The binder covers a patch of a bacterial JAB domain-containing protein made up of an exposed helix, the loop leading into it, and nearby parts of a strand and another helix. All structures and binding effects here are model predictions, not experimental findings.

The target sequence is: MNILNNHVKQKIKEHSLNETPRECCGLILDIGGEIEVLRCKNVAKDNKKNFRIDEIDYLNASKRGSIKAYYHSHPHDEVGRFSGADAQVSRAQNIPLIMYSIFHDNFYQLDHE

The starting binder, a 69-residue minibinder, is: QDEFSAFRVLILPVLEDLRIRIEKRQGRPLSEKQKQKLVKLVKEKAEELRKQGRSFSEKDKEEIIKIVL

Predicted starting complex, target first:
Amino acid sequence: MNILNNHVKQKIKEHSLNETPRECCGLILDIGGEIEVLRCKNVAKDNKKNFRIDEIDYLNASKRGSIKAYYHSHPHDEVGRFSGADAQVSRAQNIPLIMYSIFHDNFYQLDHE
Amino acid sequence: QDEFSAFRVLILPVLEDLRIRIEKRQGRPLSEKQKQKLVKLVKEKAEELRKQGRSFSEKDKEEIIKIVL
Repeated sequence: MNILNNHVKQKIKEHSLNETPRECCGLILDIGGEIEVLRCKNVAKDNKKNFRIDEIDYLNASKRGSIKAYYHSHPHDEVGRFSGADAQVSRAQNIPLIMYSIFHDNFYQLDHE
Repeated sequence: QDEFSAFRVLILPVLEDLRIRIEKRQGRPLSEKQKQKLVKLVKEKAEELRKQGRSFSEKDKEEIIKIVL
């Protein structure tokens, strides 16, 4: 199942643009065989440079379906790269991390395996 | 980015694991109060474990479950 299809990309892009200059974040879920994008609140202290998925949003999402990926945006990153913190997130969660670079208008995916 | 971001992400799988275990034992979804309590307890324990350089153990998880139930 392609979790980063055109519909998913469009929803992430819309969320990212709505949140700029803050990073957006959220989840990609498999709900009964359908891929859904779920926006989450970014509760990081410095939400222009970091993301932290709201824990209640995460708990509510986990009841709806299988979490397939985390996503977030980089509104001002001139280099389309994952940070060291992004790599730590992917490794700790054992699921892919997706980043949308607003500056590059491009999607990047970091797999743990 | 920083240790703060990495720390918070590490607790999400623990939250999901404990939600599943509690709901299975009580036979119903978590109430809103239980969700808030679970999040609070996991965050507090995670910070304690970070300071000790330890990971969540099954004992840590069972202690939290007993309090939330």

Each step applies one or more replacements to the current lead, the best design so far, and is compared with it. Unless a step yields a new lead, its replacements are dropped.

## Step 1: R19F

In the binder's first helix, R19 rests against target L59 and K63 and hydrogen bonds to S62. Is R19F good or bad for binding?

Very bad, the model predicts. No reliable pose emerges, perhaps because a rigid ring cannot supply the bond to S62.

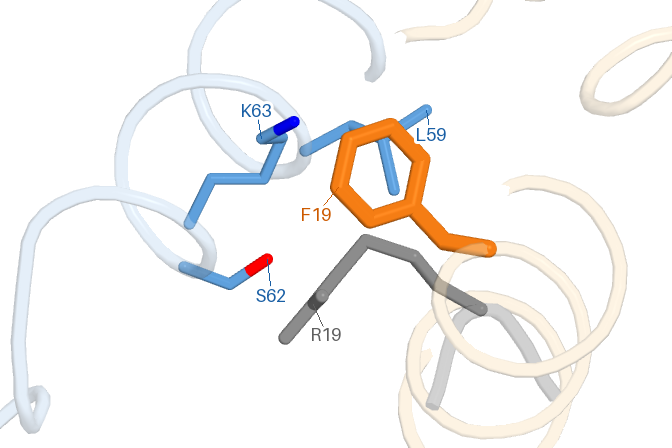
R19F beside L59, S62 and K63, with the old side chain gray, the new one orange and target residues blue. Dashes in these pictures mark polar contacts in a single prediction; some don't hold up in repeat predictions, and the text doesn't count them.

## Step 2: Q1K/E23K

The binder's terminal Q1 grazes target K49, N50, G84 and A85, while E23, in the first helix, brushes target K63. True or false: Q1K/E23K changes binding very little?

False; predicted binding deteriorates sharply. The model cannot place the binder confidently. Repulsion between K23 and target K63 is plausible, though neither replacement is tested alone.

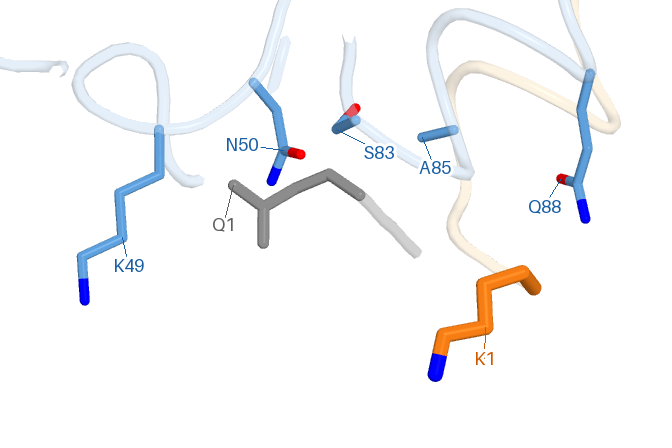
Q1K overlaid on the earlier pose, near target K49, N50 and A85.

## Step 3: R8Y/P29D

Binder R8, in the first helix, lies against the similarly charged target R52, and loop residue P29 skims target K63. How does R8Y/P29D affect recognition of the target?

Predicted recognition improves, making this the current lead. The pose shifts: Y8 meets target F51, Y70 and V89 and hydrogen bonds to the I53 backbone, while D29 forms a salt bridge with K63. Binder F4 also settles against F51, A85 and V89. Relieved repulsion and the new charge pair may both contribute.

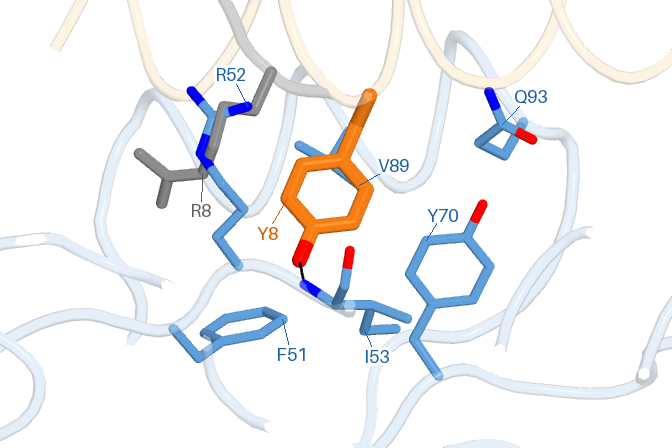
R8Y among target F51, R52, I53 and Y70, with the old binder overlaid on the new pose.

## Step 4: L12K/K43E

Binder L12, in the first helix, leans on target Y58 and Y70; K43, in the second, forms a salt bridge with target E55. Good or bad for binding: L12K/K43E?

Bad, by prediction. K12 hydrogen bonds to Y70 and E43 pairs with target R52, but E43 also sits near the negative E55, and binder Y8 loses its bond to I53. That repulsion, or a charge among aromatic rings, may outweigh the gains.

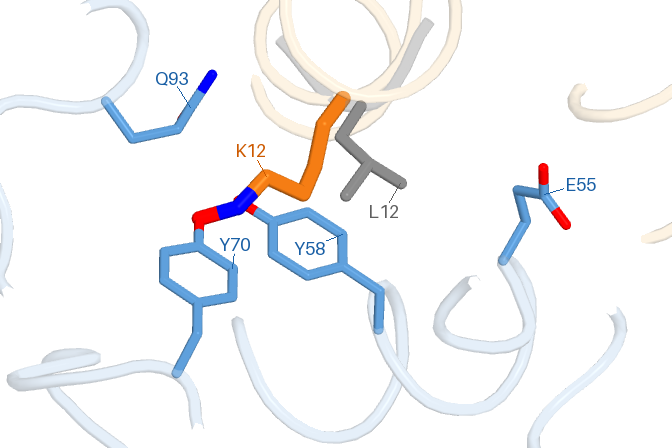
L12K with target E55, Y58, Y70 and Q93.

## Step 5: R19D

Binder R19 touches target L59 and bonds to S62, but lies close to the positive K63. True or false: R19D makes little difference?

False; modelled binding weakens. D19 gains a salt bridge with K63 but loses the S62 bond, suggesting that reach matters more here than opposite charge.

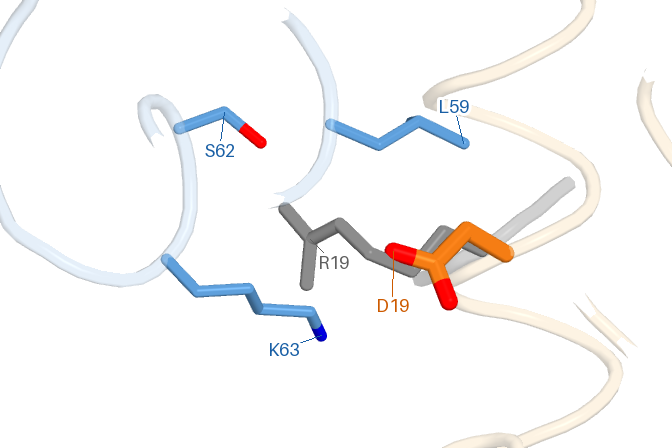
R19D beside target L59, S62 and K63.

## Step 6: P13L

Binder P13, within the first helix, only grazes target Q93. Can you help me understand what P13L does to recognition?

Recognition is predicted to improve, and this becomes the current lead. L13 rests against Q93 and the pose shifts, letting binder F4 form a backbone hydrogen bond with target F51 and reach I53 and Y70. Removing a proline probably also steadies the helix.

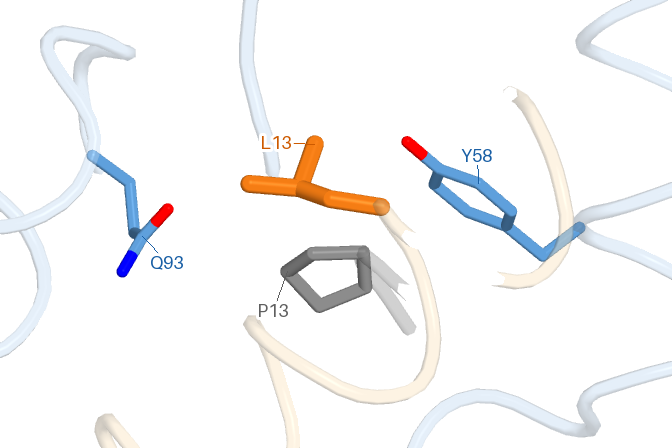
P13L near target Y58 and Q93.

## Step 7: D2E

In the binder's opening loop, D2 hydrogen bonds to target S83, near the negative D86. Is D2E good or bad for binding?

Neither, in the model. E2 trades that bond for one from its backbone to target N50 and stays near D86, so the exchange seems even.

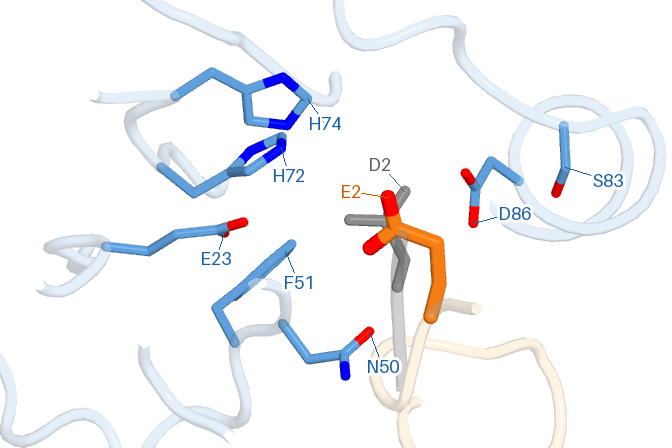
D2E with target N50, S83 and D86.

## Step 8: Q1M/Q36N

Binder Q1 brushes target N50, and Q36, in the second helix, brushes target I56. True or false: Q1M/Q36N leaves binding much as it is?

True, as computed. M1 just reaches target R52 and N36 still skims I56, so both positions appear peripheral.

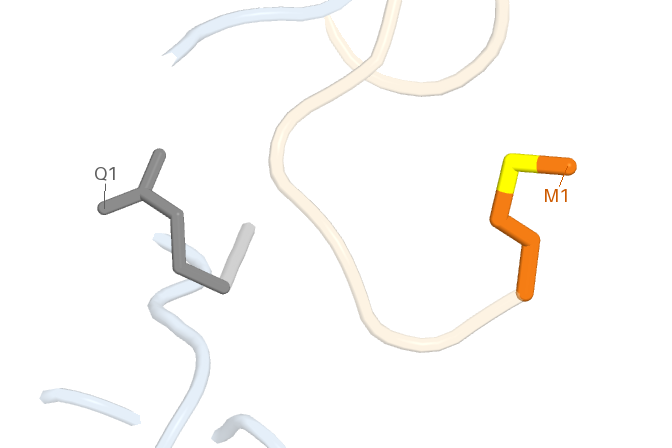
Q1M, with the old binder overlaid on the new pose and no target residue near enough to draw.

## Step 9: Q1R/E3G

Binder Q1 lies lightly on target N50, while E3, in the same loop, contacts A44 and N50 and forms a salt bridge with R52. What does Q1R/E3G mean for recognition?

Predicted recognition looks essentially the same. Both new residues hydrogen bond to R52 through their backbones, which may offset the lost salt bridge.

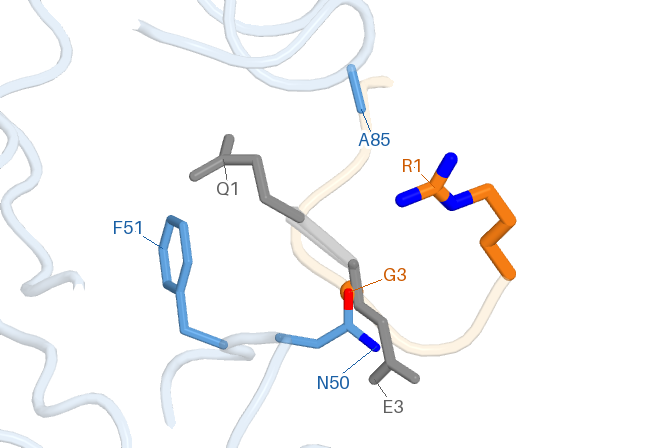
Q1R/E3G near target N50, F51 and A85, with the old binder overlaid on the new pose.

## Step 10: L15Q

Binder L15, in the first helix, nestles against target E55 and L59. Good or bad: L15Q?

Bad for predicted binding. Q15 bonds to the E55 backbone but leaves L59, and binder E16 loses its bond to target Y58. A polar amide seems a poor substitute for nonpolar contact here.

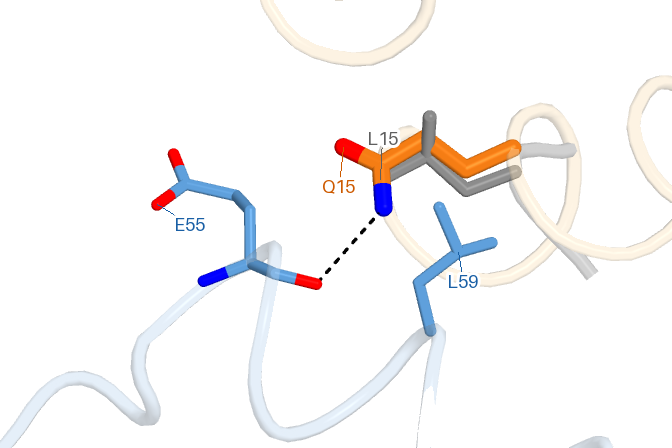
L15Q beside target E55 and L59.

## Step 11: F4P/K35Y

Binder F4 sits among target F51, I53, Y70 and V89, its backbone bonded to F51. K35, in the second helix, hydrogen bonds to target N60. True or false: F4P/K35Y hardly matters?

False; predicted binding falls steeply. No dependable pose is found. Proline lacks both the aromatic ring and a backbone NH, and tyrosine may not preserve the N60 bond, so either could be responsible.

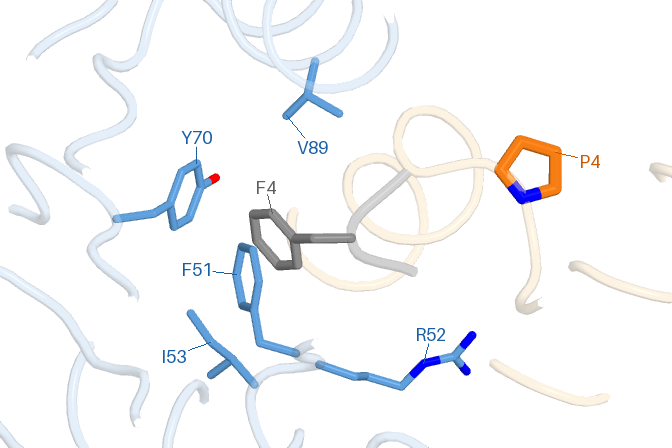
F4P overlaid on the earlier pose, among target F51, I53, Y70 and V89.

## Step 12: D2E/E23Y

Binder D2 bonds to target S83, and binder E23 now forms a salt bridge with target K63. I wonder how D2E/E23Y affects recognition?

Recognition suffers in the model. E2 again turns to target N50, while Y23 makes no lasting contact. Since D2E alone is neutral, the lost salt bridge is the likely cause.

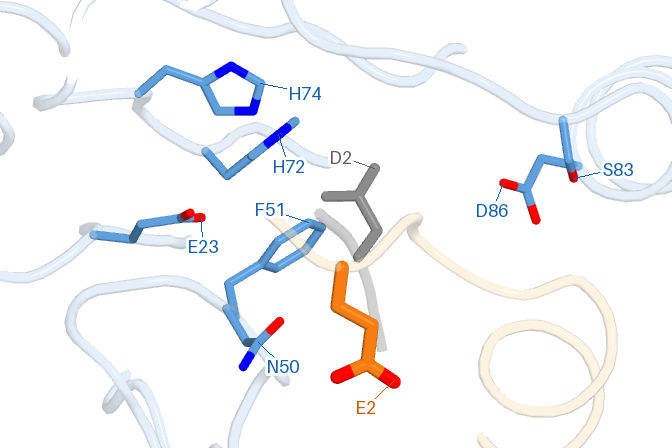
D2E with target N50, S83 and D86.

## Step 13: F4L

Binder F4 occupies the hydrophobic patch of target F51, I53, Y70 and V89. Is F4L good or bad for binding?

The prediction is bad. L4 keeps no stable hold on the target, suggesting that the patch needs the ring's size or flat shape as well as its hydrophobicity.

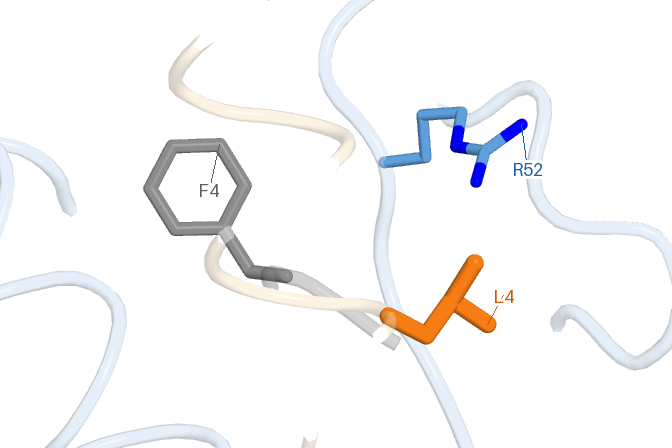
F4L near target R52, with the old binder overlaid on the new pose.

## Step 14: S5A/K35A

Binder S5, in the opening loop, grazes target V89, and binder K35 bonds to target N60. True or false: S5A/K35A has little effect?

False; computed binding deteriorates greatly. A5 and A35 only skim target A85 and L59, the pose shifts, and binder F4 loses F51 and I53. The missing N60 bond may matter, but S5A could also unsettle the loop.

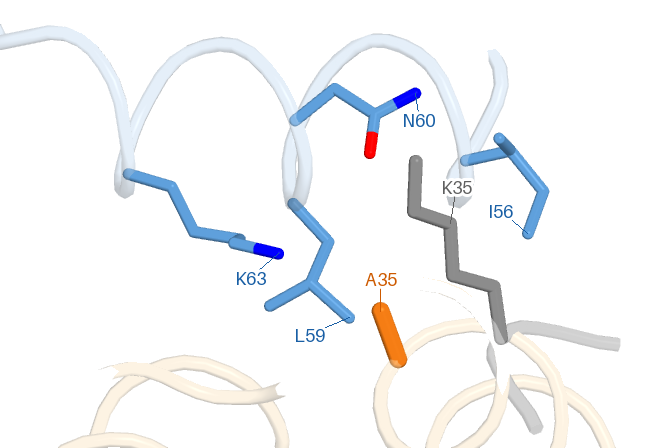
K35A near target I56, L59 and N60.

## Step 15: V9T/K43Y

Binder V9, in the first helix, touches target Q93, and binder K43 pairs with target E55. How well is the target recognised after V9T/K43Y?

Far less well, the model predicts. T9 meets target Y70 and Y43 hydrogen bonds to R52 and E55, but the salt bridge goes, and binder F4 loses its F51 backbone bond and I53 contact. Those losses probably dominate, though neither replacement can be singled out.

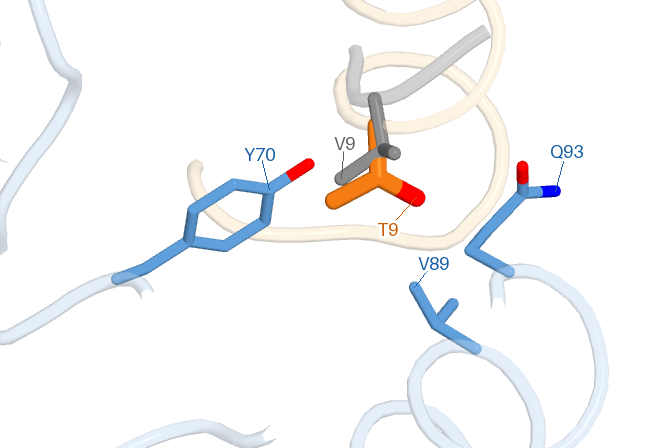
V9T with target Y70, V89 and Q93.

## Step 16: L15R

Binder L15 lies between the acidic E55 and nonpolar L59 of the target. Good or bad for binding: L15R?

Very bad, by prediction. The model finds no convincing pose. As with glutamine, a polar side chain seems ill suited here, even with a charge opposite to that of E55.

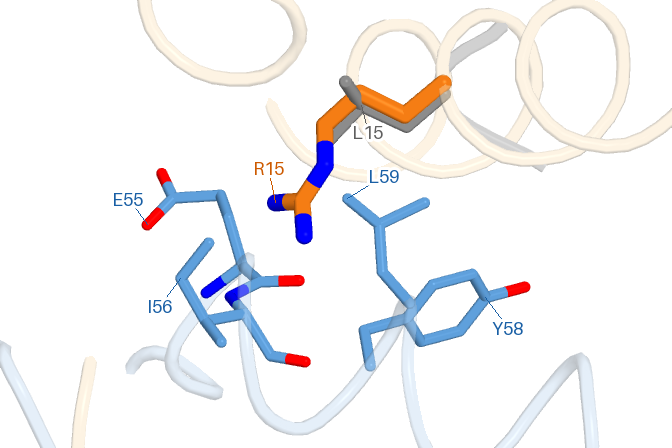
L15R overlaid on the earlier pose, near target E55, I56, Y58 and L59.

## Step 17: Y8Q/R19Q

Binder Y8 lies along target R52, I53 and E55, bonding to E55 and the I53 backbone. Binder R19 bonds to target S62 and touches L59 and K63. True or false: Y8Q/R19Q changes binding very little?

False; predicted binding improves, giving a new lead. Q8 keeps tyrosine's hydrogen bonds, and Q19 holds S62 while adding a bond to the L59 backbone. Glutamine at 19 plausibly retains enough reach without repelling K63, although the credit cannot be divided between the replacements.

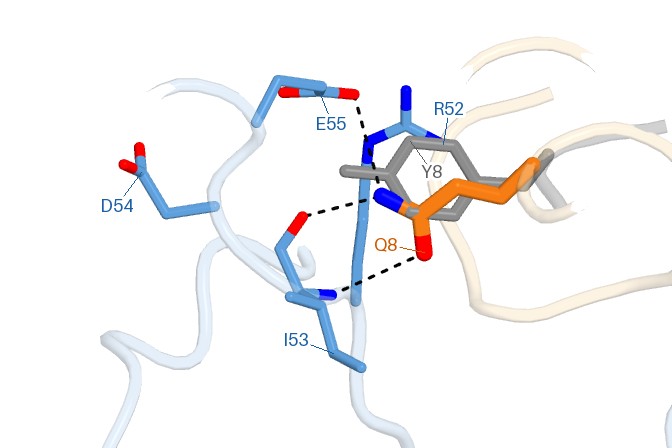
Y8Q with target R52, I53, D54 and E55.

## What does this target want from a binder?

The best design carries R8Q/P13L/R19Q/P29D. Its interface is modelled with confidence, and its predicted binding is far better than the starting binder's.

Its sequence is: QDEFSAFQVLILLVLEDLQIRIEKRQGRDLSEKQKQKLVKLVKEKAEELRKQGRSFSEKDKEEIIKIVL

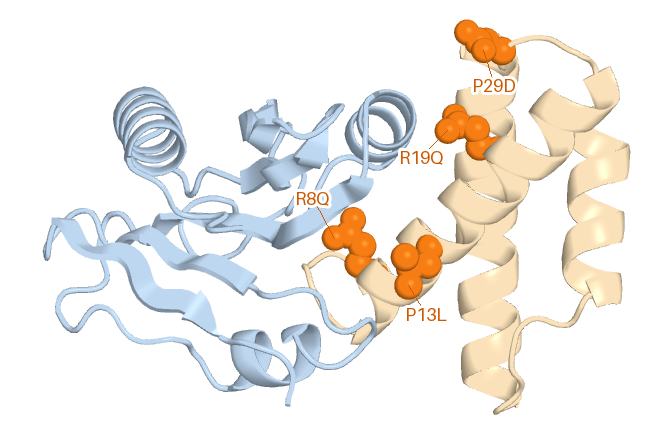
The final complex, with the target pale blue, the binder pale orange and side chains changed from the start as orange spheres.

The predictions favor phenylalanine at binder position 4, set among target F51, I53, Y70, V89 and L97. Along the first helix they favor nonpolar V9, L12 and L15 against the surface formed by target Y70, V89, E55, Y58 and L59, with leucine rather than proline at 13. The evidence is most direct for positions 4, 13 and 15.

Neutral hydrogen-bonding side chains suit binder position 8, facing target I53 and E55, and position 19, facing L59 and S62. Acidic residues at 23 and 29 complement target K63. Binder K35 and K43, which hold target N60 and E55, look worth keeping, though each is only ever replaced alongside another residue. Positions 1 to 3 and 36 tolerate some change.

The predictions argue against a smaller side chain at 4, polar ones at 15, phenylalanine or aspartate at 19, and giving up the acid at 23. A new hydrogen bond or salt bridge is no gain in itself when it displaces established contacts.